Client: My target is a cyclic nucleotide-binding domain-containing protein from Hymenobacter: MSHHAAPATIPYLERIAVLQRTALFAATPANVLGAIVPIMKEVAFRAGEAIFEKGDLGASLFIVHSGEVVIFNGAQHLATFRAGNFFGELALLDAEPRSAAAVARGPVVALRLDQDDFYDVMEERGEVLRNVLRVLCQRLRRQNETTAAAPLAAIDN

The starting antibody Fv is: VH: QVQLQQSGPELVKPGASVKISCKASGYTSDDAWVNWVKQRPGQGLEWIGRIYPSNGQTNYSEKFKGKATLTADKSSSTAYMHLSSLTSVDSAVYFCARLELDLYGSSDKEYWGQGTSVTVSS VL: DILLTQSPAILSVSPGERVSLSCRASQSVGSFLHWYQQRTNGSPRPLIKYATTLESGIPSRFSGSGSGTDFTLNINSVESEDIADYFCQQTLPPPFTFGAGTKLELK

Predicted starting complex, target first:
């Protein structure tokens, strides 16, 4: 844990690739993503450690680099996430309380993207904000047009 | 459920061009990459490139720059690959693969077309 | 370009055996390694995404492990329907290269 806090161990190219896995960032040019990567923080959790609890005012997205994260709503297991998986992505855009808990099953290394840092990037680069808004509007229109919405796994995943 | 239908087999002469289509049907998302893959008989898989139909962004393998051109028609959910200046080494089965992205990245889905055989003979 | 080396090239097994297929990358690909099954005359079928995540609809006898440069696909108890070619692919940097494959066959 403490030795992971000093130097970043997850390389730049891998961070770019993880961002490009989401609809939010998939078509974002690499030079624009280069503004986001430096604000991502490598964080580590011990086995059994809570990453966040239900009801927490969380404003961070987490990307699992190694290990397993389990998502609970009370006693109900909702999901297990592993290397390359995301959770908490919607927290980049709003400040709603966490609807579930996220717990490290074993040791976990993750990348954290904080909402405040992300907003600072959007203020400096308006094209990032416009692209994010465009993607979210497209998703909202598509969900409004269908009766069978996909589960919102990433919010609490 | 998304299904990918590719255009039918092509038999062509050296120096000709072909345009292969890949049509997605069912409930589809604008948030998807369409990848193209080559497989020569009895050989492995080669990645050609990909296109993001919603904005036309492409990435190509260097080997296929100048050979393949990827386009998409978002309104018909159809991606295209144009292969130019065909020679015998271009004889292969060509696959499209659609990677539909989840907003959150946790539940992306991948679908493959049935393949399109291209035969170049003199 | 990242080279993916799969071994063995051909693996002959009896039904019910546990098998392990190897994929090694020439440089780290993190968790961006995926496994596909391809039956004769068929399209590649996604099996495992991101090294360890089982695709929807894939039997639980399949599993993946590894990160960085060394990856393994396991089949806990081989069934006759598992006879196919198996490919790994990396998707960290373009070009998104494939391994040459492992052919799984019955004795």
């Amino acid at each position: 844990m403490s030795h992971h806090a000093a130097p970043a161990t997850i390389p730049y190219l891998e961070r770019i690739a993880v961002l490009q896995r989401t609809a939010l960032f998939a078509a974002t040019p690499a030079n624009v993503l280069g503004a986001i990567v430096p604000i991502m923080k490598e964080v580590a959790f011990r086995a059994g450690e809570a990453i966040f609890e239900k009801g927490d005012l969380g404003a961070s997205l987490f990307i699992v680099h190694s290990g397993e994260v389990v998502i609970f709503n009370g006693a109900q297991h909702l999901a297990t996430f592993r290397a390359g998986n995301f959770f908490g992505e919607l927290a980049l855009l709003d400040a709603e309380p966490r609807s579930a808990a996220a717990v490290a099953r074993g040791p976990v290394v993750a990348l954290r993207l904080d909402q405040d840092d992300f907003y600072d990037v959007m203020e400096e680069r308006g094209e990032v904000l416009r692209n994010v808004l465009r993607v979210l509007c497209q998703r909202l229109r598509r969900q409004n047009e269908t009766t069978a919405a996909a589960p919102l796994a990433a919010i609490d995943n | 459920q998304v299904q990918l239908q590719q255009s039918g087999p092509e038999l062509v002469k050296p120096g000709a061009s072909v345009k292969i289509s890949c049509k997605a049907s069912g409930y589809t998302s604008d948030d998807a990459w369409v990848n193209w893959v080559k497989q020569r008989p009895g050989q492995g898989l080669e990645w050609i490139g990909r296109i993001y139909p919603s904005n036309g962004q492409t990435n190509y393998s260097e080997k296929f720059k100048g050979k393949a051109t990827l386009t998409a028609d978002k309104s018909s959910s159809t991606a295209y690959m144009h292969l130019s200046s065909l020679t015998s080494v271009d004889s292969a089965v060509y696959f499209c693969a659609r990677l539909e992205l989840d907003l959150y990245g946790s539940s992306d889905k991948e679908y493959w077309g049935q393949g399109t055989s291209v035969t170049v003979s003199s | 370009d990242i080279l993916l080396t799969q071994s063995p090239a051909i693996l002959s097994v009896s039904p019910g055996e546990r098998v392990s297929l190897s994929c090694r990358a020439s440089q780290s690909v993190g968790s961006f390694l995926h496994w596909y099954q391809q039956r004769t005359n068929g399209s590649p079928r996604p099996l495992i995404k991101y090294a360890t995540t089982l695709e929807s609809g894939i039997p639980s006898r399949f599993s993946g492990s590894g990160s960085g440069t060394d990856f393994t696909l396991n089949i806990n108890s081989v069934e006759s329907e598992d006879i196919a070619d198996y490919f790994c692919q990396q998707t960290l940097p373009p070009p998104f290269t494939f391994g040459a494959g492992t052919k799984l066959e019955l004795k």

How does it sit?

Consultant: All structures and outcomes here are model predictions, not experimental results. Numbering runs sequentially along each chain. Binder residues carry HC (heavy chain) or LC (light chain); the rest are the target's.

The third HC loop lies across Arg21 to Ala26 and reaches Glu89. HC Asp31 and HC Asp102 form salt bridges with Arg139, while the LC covers the helix from Leu13 to Arg21.

Client: Does the mutant with HC D102P, Y104F and S106E lose affinity?

Consultant: No, it gains a great deal of predicted affinity and becomes the best design so far. HC Pro102 gives up the Arg139 salt bridge and packs against Phe86, while HC Glu106 leaves Asn157 to pair with Arg139. HC Phe104 trades Ala154 for Leu136 and Arg139. HC Trp33 and HC Arg50 also gain hydrogen bonds to Gln20. No single mutation can take the credit.

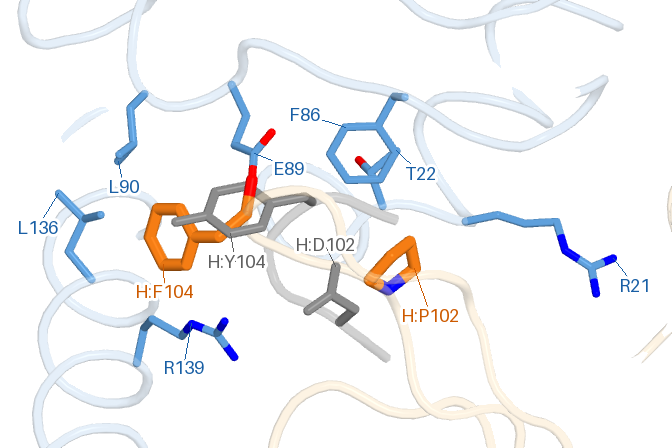
HC Y104F and D102P near Phe86, Glu89 and Arg139, with old side chains gray, new ones orange and target residues blue. Each close-up shows one of several predicted models, with close polar atoms joined by dashes; the text goes by what most predictions agree on, which may be fewer bonds.

Client: Is the mutant with HC N55G and S107T a stronger binder?

Consultant: No, it is predicted to be weaker. Glycine lacks the amide HC Asn55 offers Ala27's backbone, and HC Thr107 swaps a hydrogen bond to Asn85 for contact with Phe81. Losing two polar links may explain it.

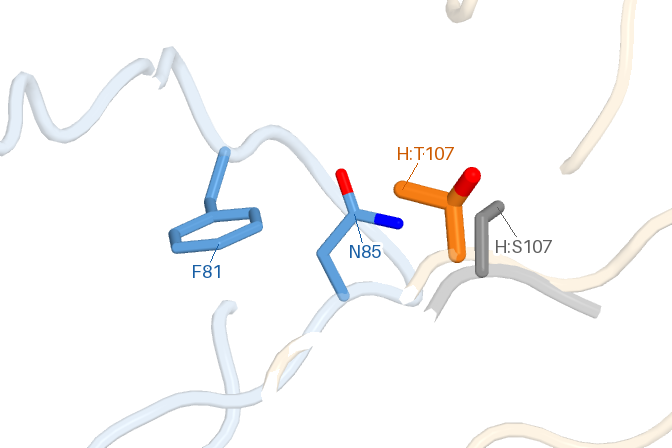
HC S107T beside Phe81 and Asn85.

Client: True or false: HC Y27W with E100W weakens binding.

Consultant: True, the prediction is far weaker, with no reliable placement. HC Tyr27 hydrogen-bonds to Arg142, whereas HC Glu100 has no stable contact. Two bulky indole rings may disturb the loops.

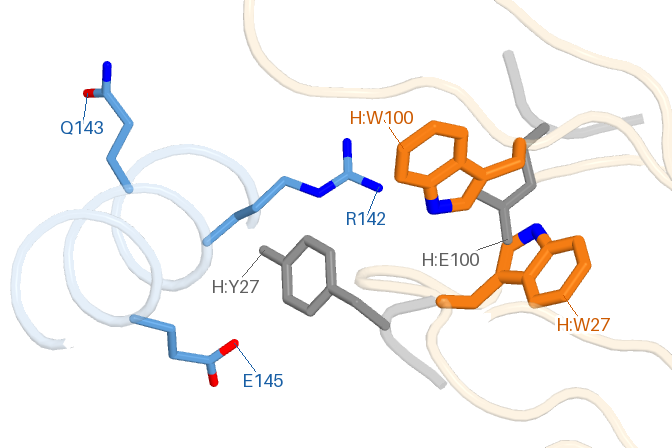
HC Y27W and E100W overlaid on the earlier pose, with Arg142, Gln143 and Glu145.

Client: Do HC T28S, HC F104W and LC G30L make the binder less effective?

Consultant: Yes, much less in the model, and its position becomes uncertain. HC Thr28 and LC Gly30 offer little contact, but HC Phe104 nestles against Glu89, Leu90, Leu136 and Arg139, where tryptophan might not fit.

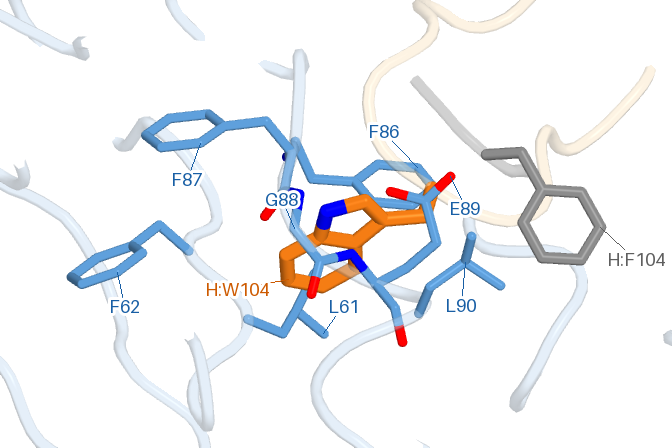
HC F104W overlaid on the earlier pose, near Phe86, Glu89 and Leu90.

Client: Do LC T53E and L92I cost affinity?

Consultant: No, predicted affinity rises sharply, making this the best design so far. LC Ile92 covers Leu13 and Glu14 as leucine does. LC Glu53 drops a hydrogen bond to Ala83 and only brushes Arg82. HC Leu103 gains Gln138 and LC Pro93 gains Ile16, but other packing goes, so the contacts don't readily explain the gain.

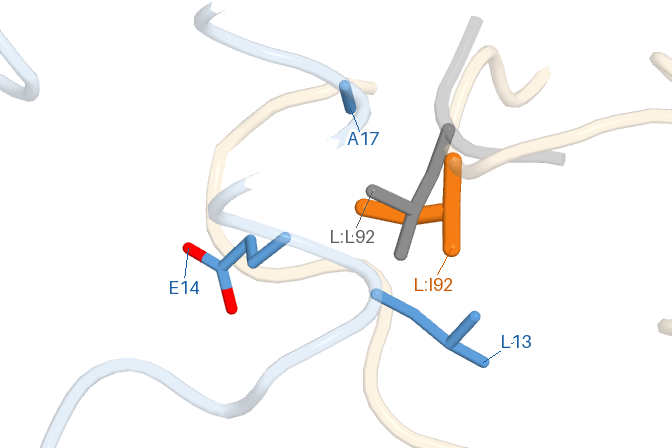
LC L92I beside Leu13, Glu14 and Ala17.

Client: Do HC L101Y and LC E53D give a stronger binder?

Consultant: No, a weaker one is predicted. HC Tyr101 adds Ala26 to its neighbors Arg21 and Ala23, and the shorter LC Asp53 loses Arg82. Hydrogen bonds to Gln20 and Ala27 disappear, perhaps because the ring displaces nearby loops.

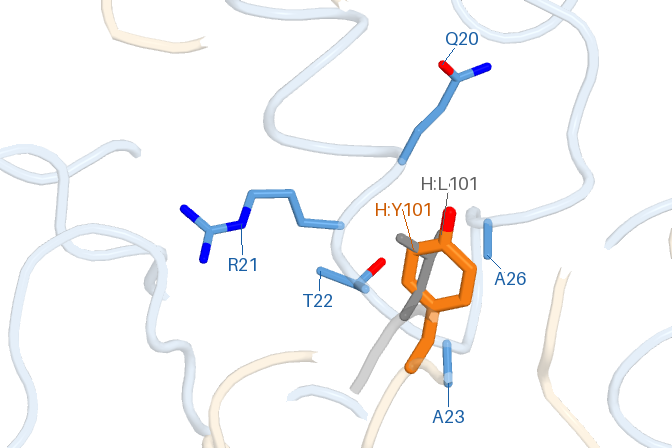
HC L101Y near Gln20, Arg21, Ala23 and Ala26.

Client: True or false: HC D30T with G105W weakens binding.

Consultant: False; predicted binding barely shifts, so neither is kept. HC Thr30 gains a hydrogen bond to Gln138 and HC Trp105 rests on Phe81, possibly offset by lost LC packing on Arg21 and Ala83.

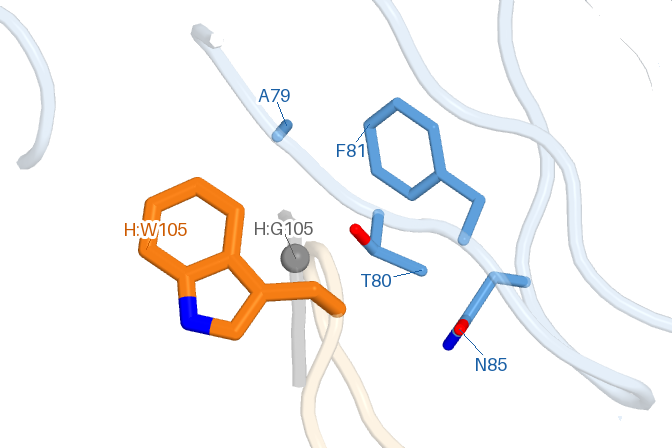
HC G105W near Thr80, Phe81 and Asn85.

Client: Do HC D30Y and LC S31K make it less effective?

Consultant: Yes, according to the model. Both positions only skim the target before and after, and lysine forms no salt bridge with Glu14. LC Phe32 loses Arg21 while the HC gains contacts with Arg142, leaving the cause unclear.

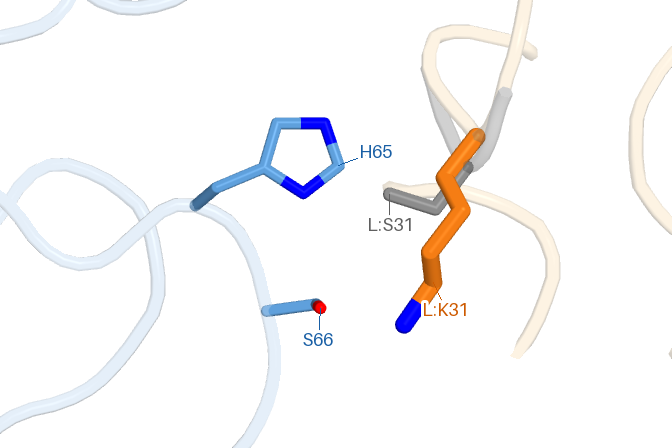
LC S31K near His65 and Ser66.

Client: Does the mutant with HC F104Y and LC P93V lose affinity?

Consultant: No, predicted affinity is preserved, and the best design so far stands. HC Tyr104 keeps Arg139 and adds Ala79 and Phe81, while LC Val93 loses proline's contacts with Leu13, Ile16 and Ala17. The effects may cancel.

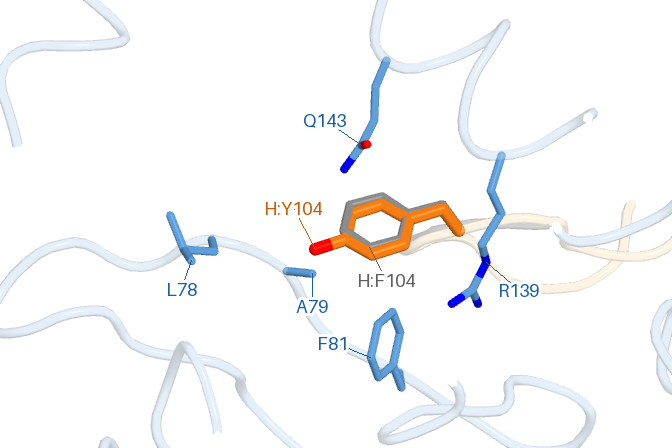
HC F104Y near Ala79, Phe81 and Arg139.

Client: Is the mutant with HC P53V and S54E stronger?

Consultant: Yes, it is predicted to be stronger and becomes the best design so far. HC Ser54 merely grazes Ala27, whereas glutamate reaches Arg134 for a salt bridge. That plausibly helps, though HC Val53, without stable contact itself, may reshape the loop.

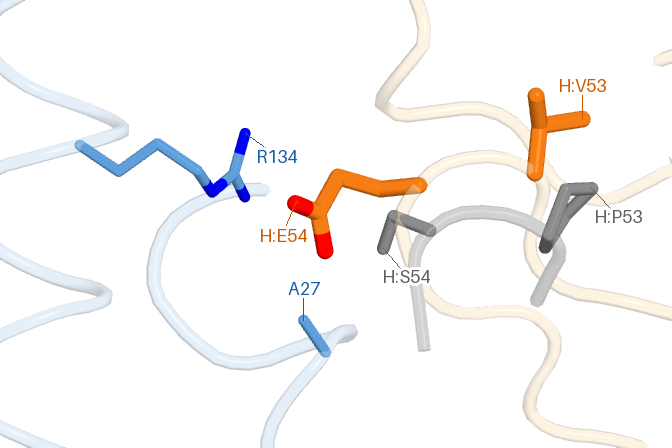
HC S54E and P53V with Ala27 and Arg134.

Client: True or false: HC S29I with W33L weakens binding.

Consultant: True, and the predicted loss is large. HC position 29 stays at the edge of Arg142, but leucine lacks the indole NH that HC Trp33 offers Gln20's backbone. Packing on Arg21, Thr22 and Ala27 also thins, suggesting that tryptophan supports its neighbors.

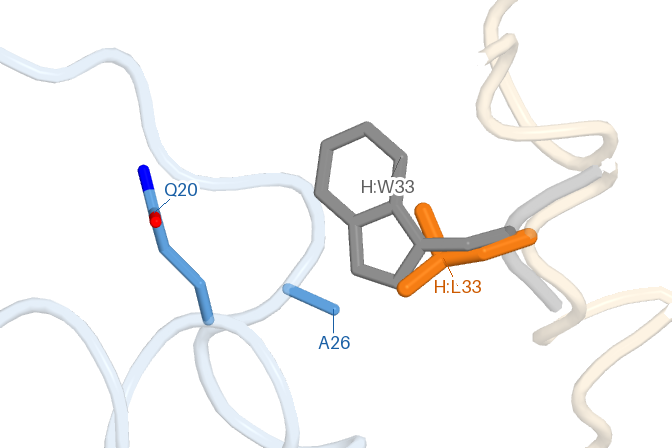
HC W33L near Gln20 and Ala26.

Client: Do HC W33S and L103N make it less effective?

Consultant: Yes, far less by prediction, with no dependable binding arrangement. Serine removes the same indole, and polar asparagine replaces the leucine lying against Ala23. Either could be responsible.

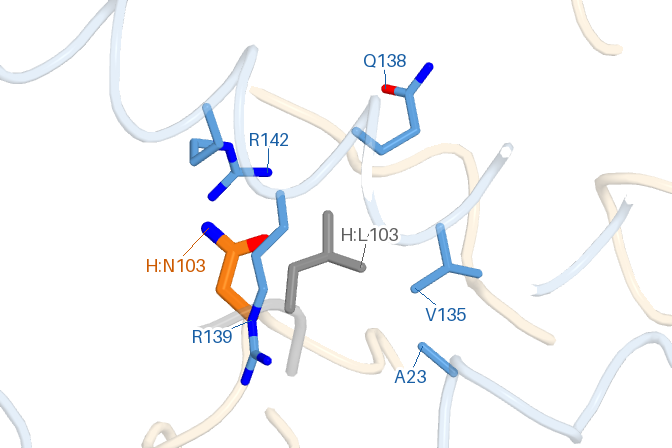
HC L103N overlaid on the earlier pose, near Ala23, Gln138 and Arg139.

Client: Do HC E106T and LC Y50S cost affinity?

Consultant: Yes, much predicted affinity is lost. HC Thr106 lacks glutamate's backbone hydrogen bond to Asn85. LC Ser50 still hydrogen-bonds to Arg21 but loses the ring's packing on Arg21 and Ala83. Bonds to Gln20 and Ala27 also go, apparently outweighing new LC bonds to Glu14.

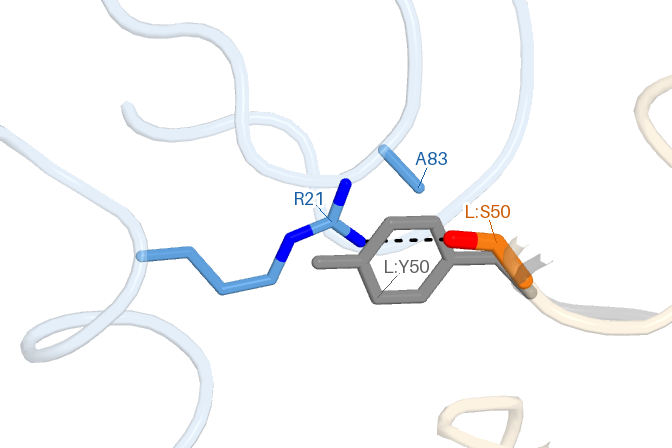
LC Y50S beside Arg21 and Ala83.

Client: Do HC R50Q, P102Q and D108Q give a stronger binder?

Consultant: No, the model rates it weaker. HC Gln50 loses the Gln20 hydrogen bond, HC Gln102 loosens from Asn85, and HC Gln108 replaces the Arg21 salt bridge with a bond to its backbone. Neutral amides seem poor substitutes here.

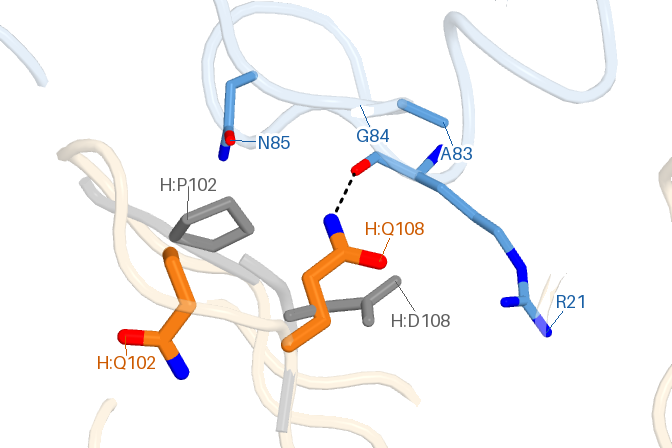
HC P102Q and D108Q near Arg21 and Asn85.

Client: True or false: HC S107A with LC F32M weakens binding.

Consultant: False; computed binding hardly changes, and neither is kept. HC Ala107 rests on Arg82 as serine does. LC Met32 keeps Ala17 but loses Glu14 and Val18, while LC Ser31 gains hydrogen bonds to Glu14 that may compensate.

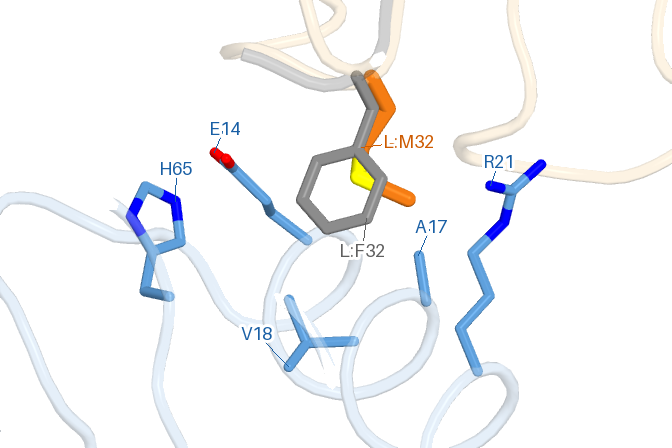
LC F32M near Glu14, Ala17 and Val18.

Client: Do HC D31Q and G105R make it less effective?

Consultant: Yes, much less in the prediction. HC Gln31 exchanges the Arg134 salt bridge for a hydrogen bond to Gln138, and HC Arg105 lies against Phe81. The binder shifts, losing bonds to Gln20 and Ala27. Since the mutant with tryptophan at HC 105 holds its ground, charge seems likelier than bulk as the cause.

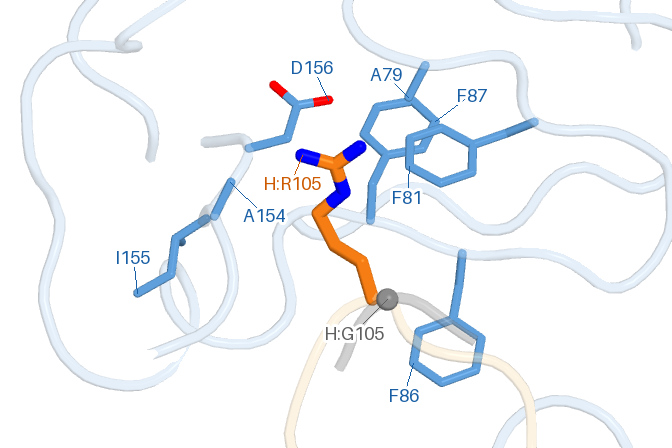
HC G105R near Ala79, Phe81 and Phe86.

Client: Does the mutant with HC Y52T and LC F32W lose affinity?

Consultant: Yes, predicted affinity falls steeply. HC Thr52 keeps Ala27 but loses Ala26, and LC Trp32 trades Glu14 for Arg21. Both Gln20 hydrogen bonds vanish, so the altered ring sizes may unseat the interface.

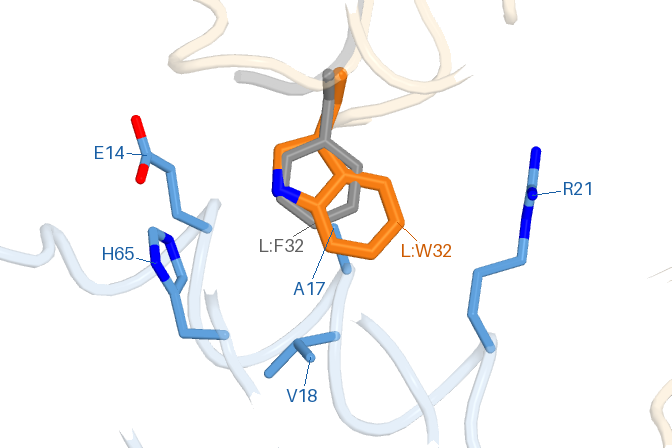
LC F32W near Ala17, Val18 and Arg21.

Client: Which design is best overall?

Consultant: The one combining HC P53V, S54E, D102P, Y104F and S106E with LC T53E and L92I. It is predicted to bind far better than the start, with a confidently modelled interface: VH: QVQLQQSGPELVKPGASVKISCKASGYTSDDAWVNWVKQRPGQGLEWIGRIYVENGQTNYSEKFKGKATLTADKSSSTAYMHLSSLTSVDSAVYFCARLELPLFGESDKEYWGQGTSVTVSS VL: DILLTQSPAILSVSPGERVSLSCRASQSVGSFLHWYQQRTNGSPRPLIKYATELESGIPSRFSGSGSGTDFTLNINSVESEDIADYFCQQTIPPPFTFGAGTKLELK

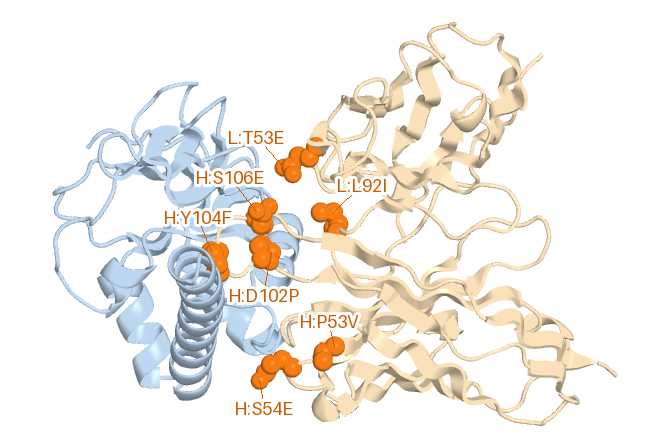
The final complex, target pale blue and binder pale orange, with changed side chains as orange spheres.

Client: What does this target want from a binder?

Consultant: The predictions favor a firm grip on Gln20 to Ala27. HC Trp33, HC Arg50 and HC Asn55 supply hydrogen bonds, while HC Tyr52, HC Leu101, HC Leu103 and LC Tyr50 supply aromatic or aliphatic packing. They also favor acids facing the arginines: HC Asp31 and HC Glu54 at Arg134, and HC Asp108 at Arg21.

HC Phe104 lies against Arg139 and Arg142, and LC Phe32 and LC Ile92 cover the helix around Glu14. Tyrosine at HC 104 and methionine at LC 32 appear tolerable.

The predictions argue against shrinking HC Trp33, HC Tyr52 or LC Tyr50, neutralizing those salt bridges, or placing tryptophan at HC 104 or LC 32. These mutations all come in combinations, so individual blame is uncertain. The most consistent warning is losing the Gln20 hydrogen bonds, which accompanies weaker predicted binding each time.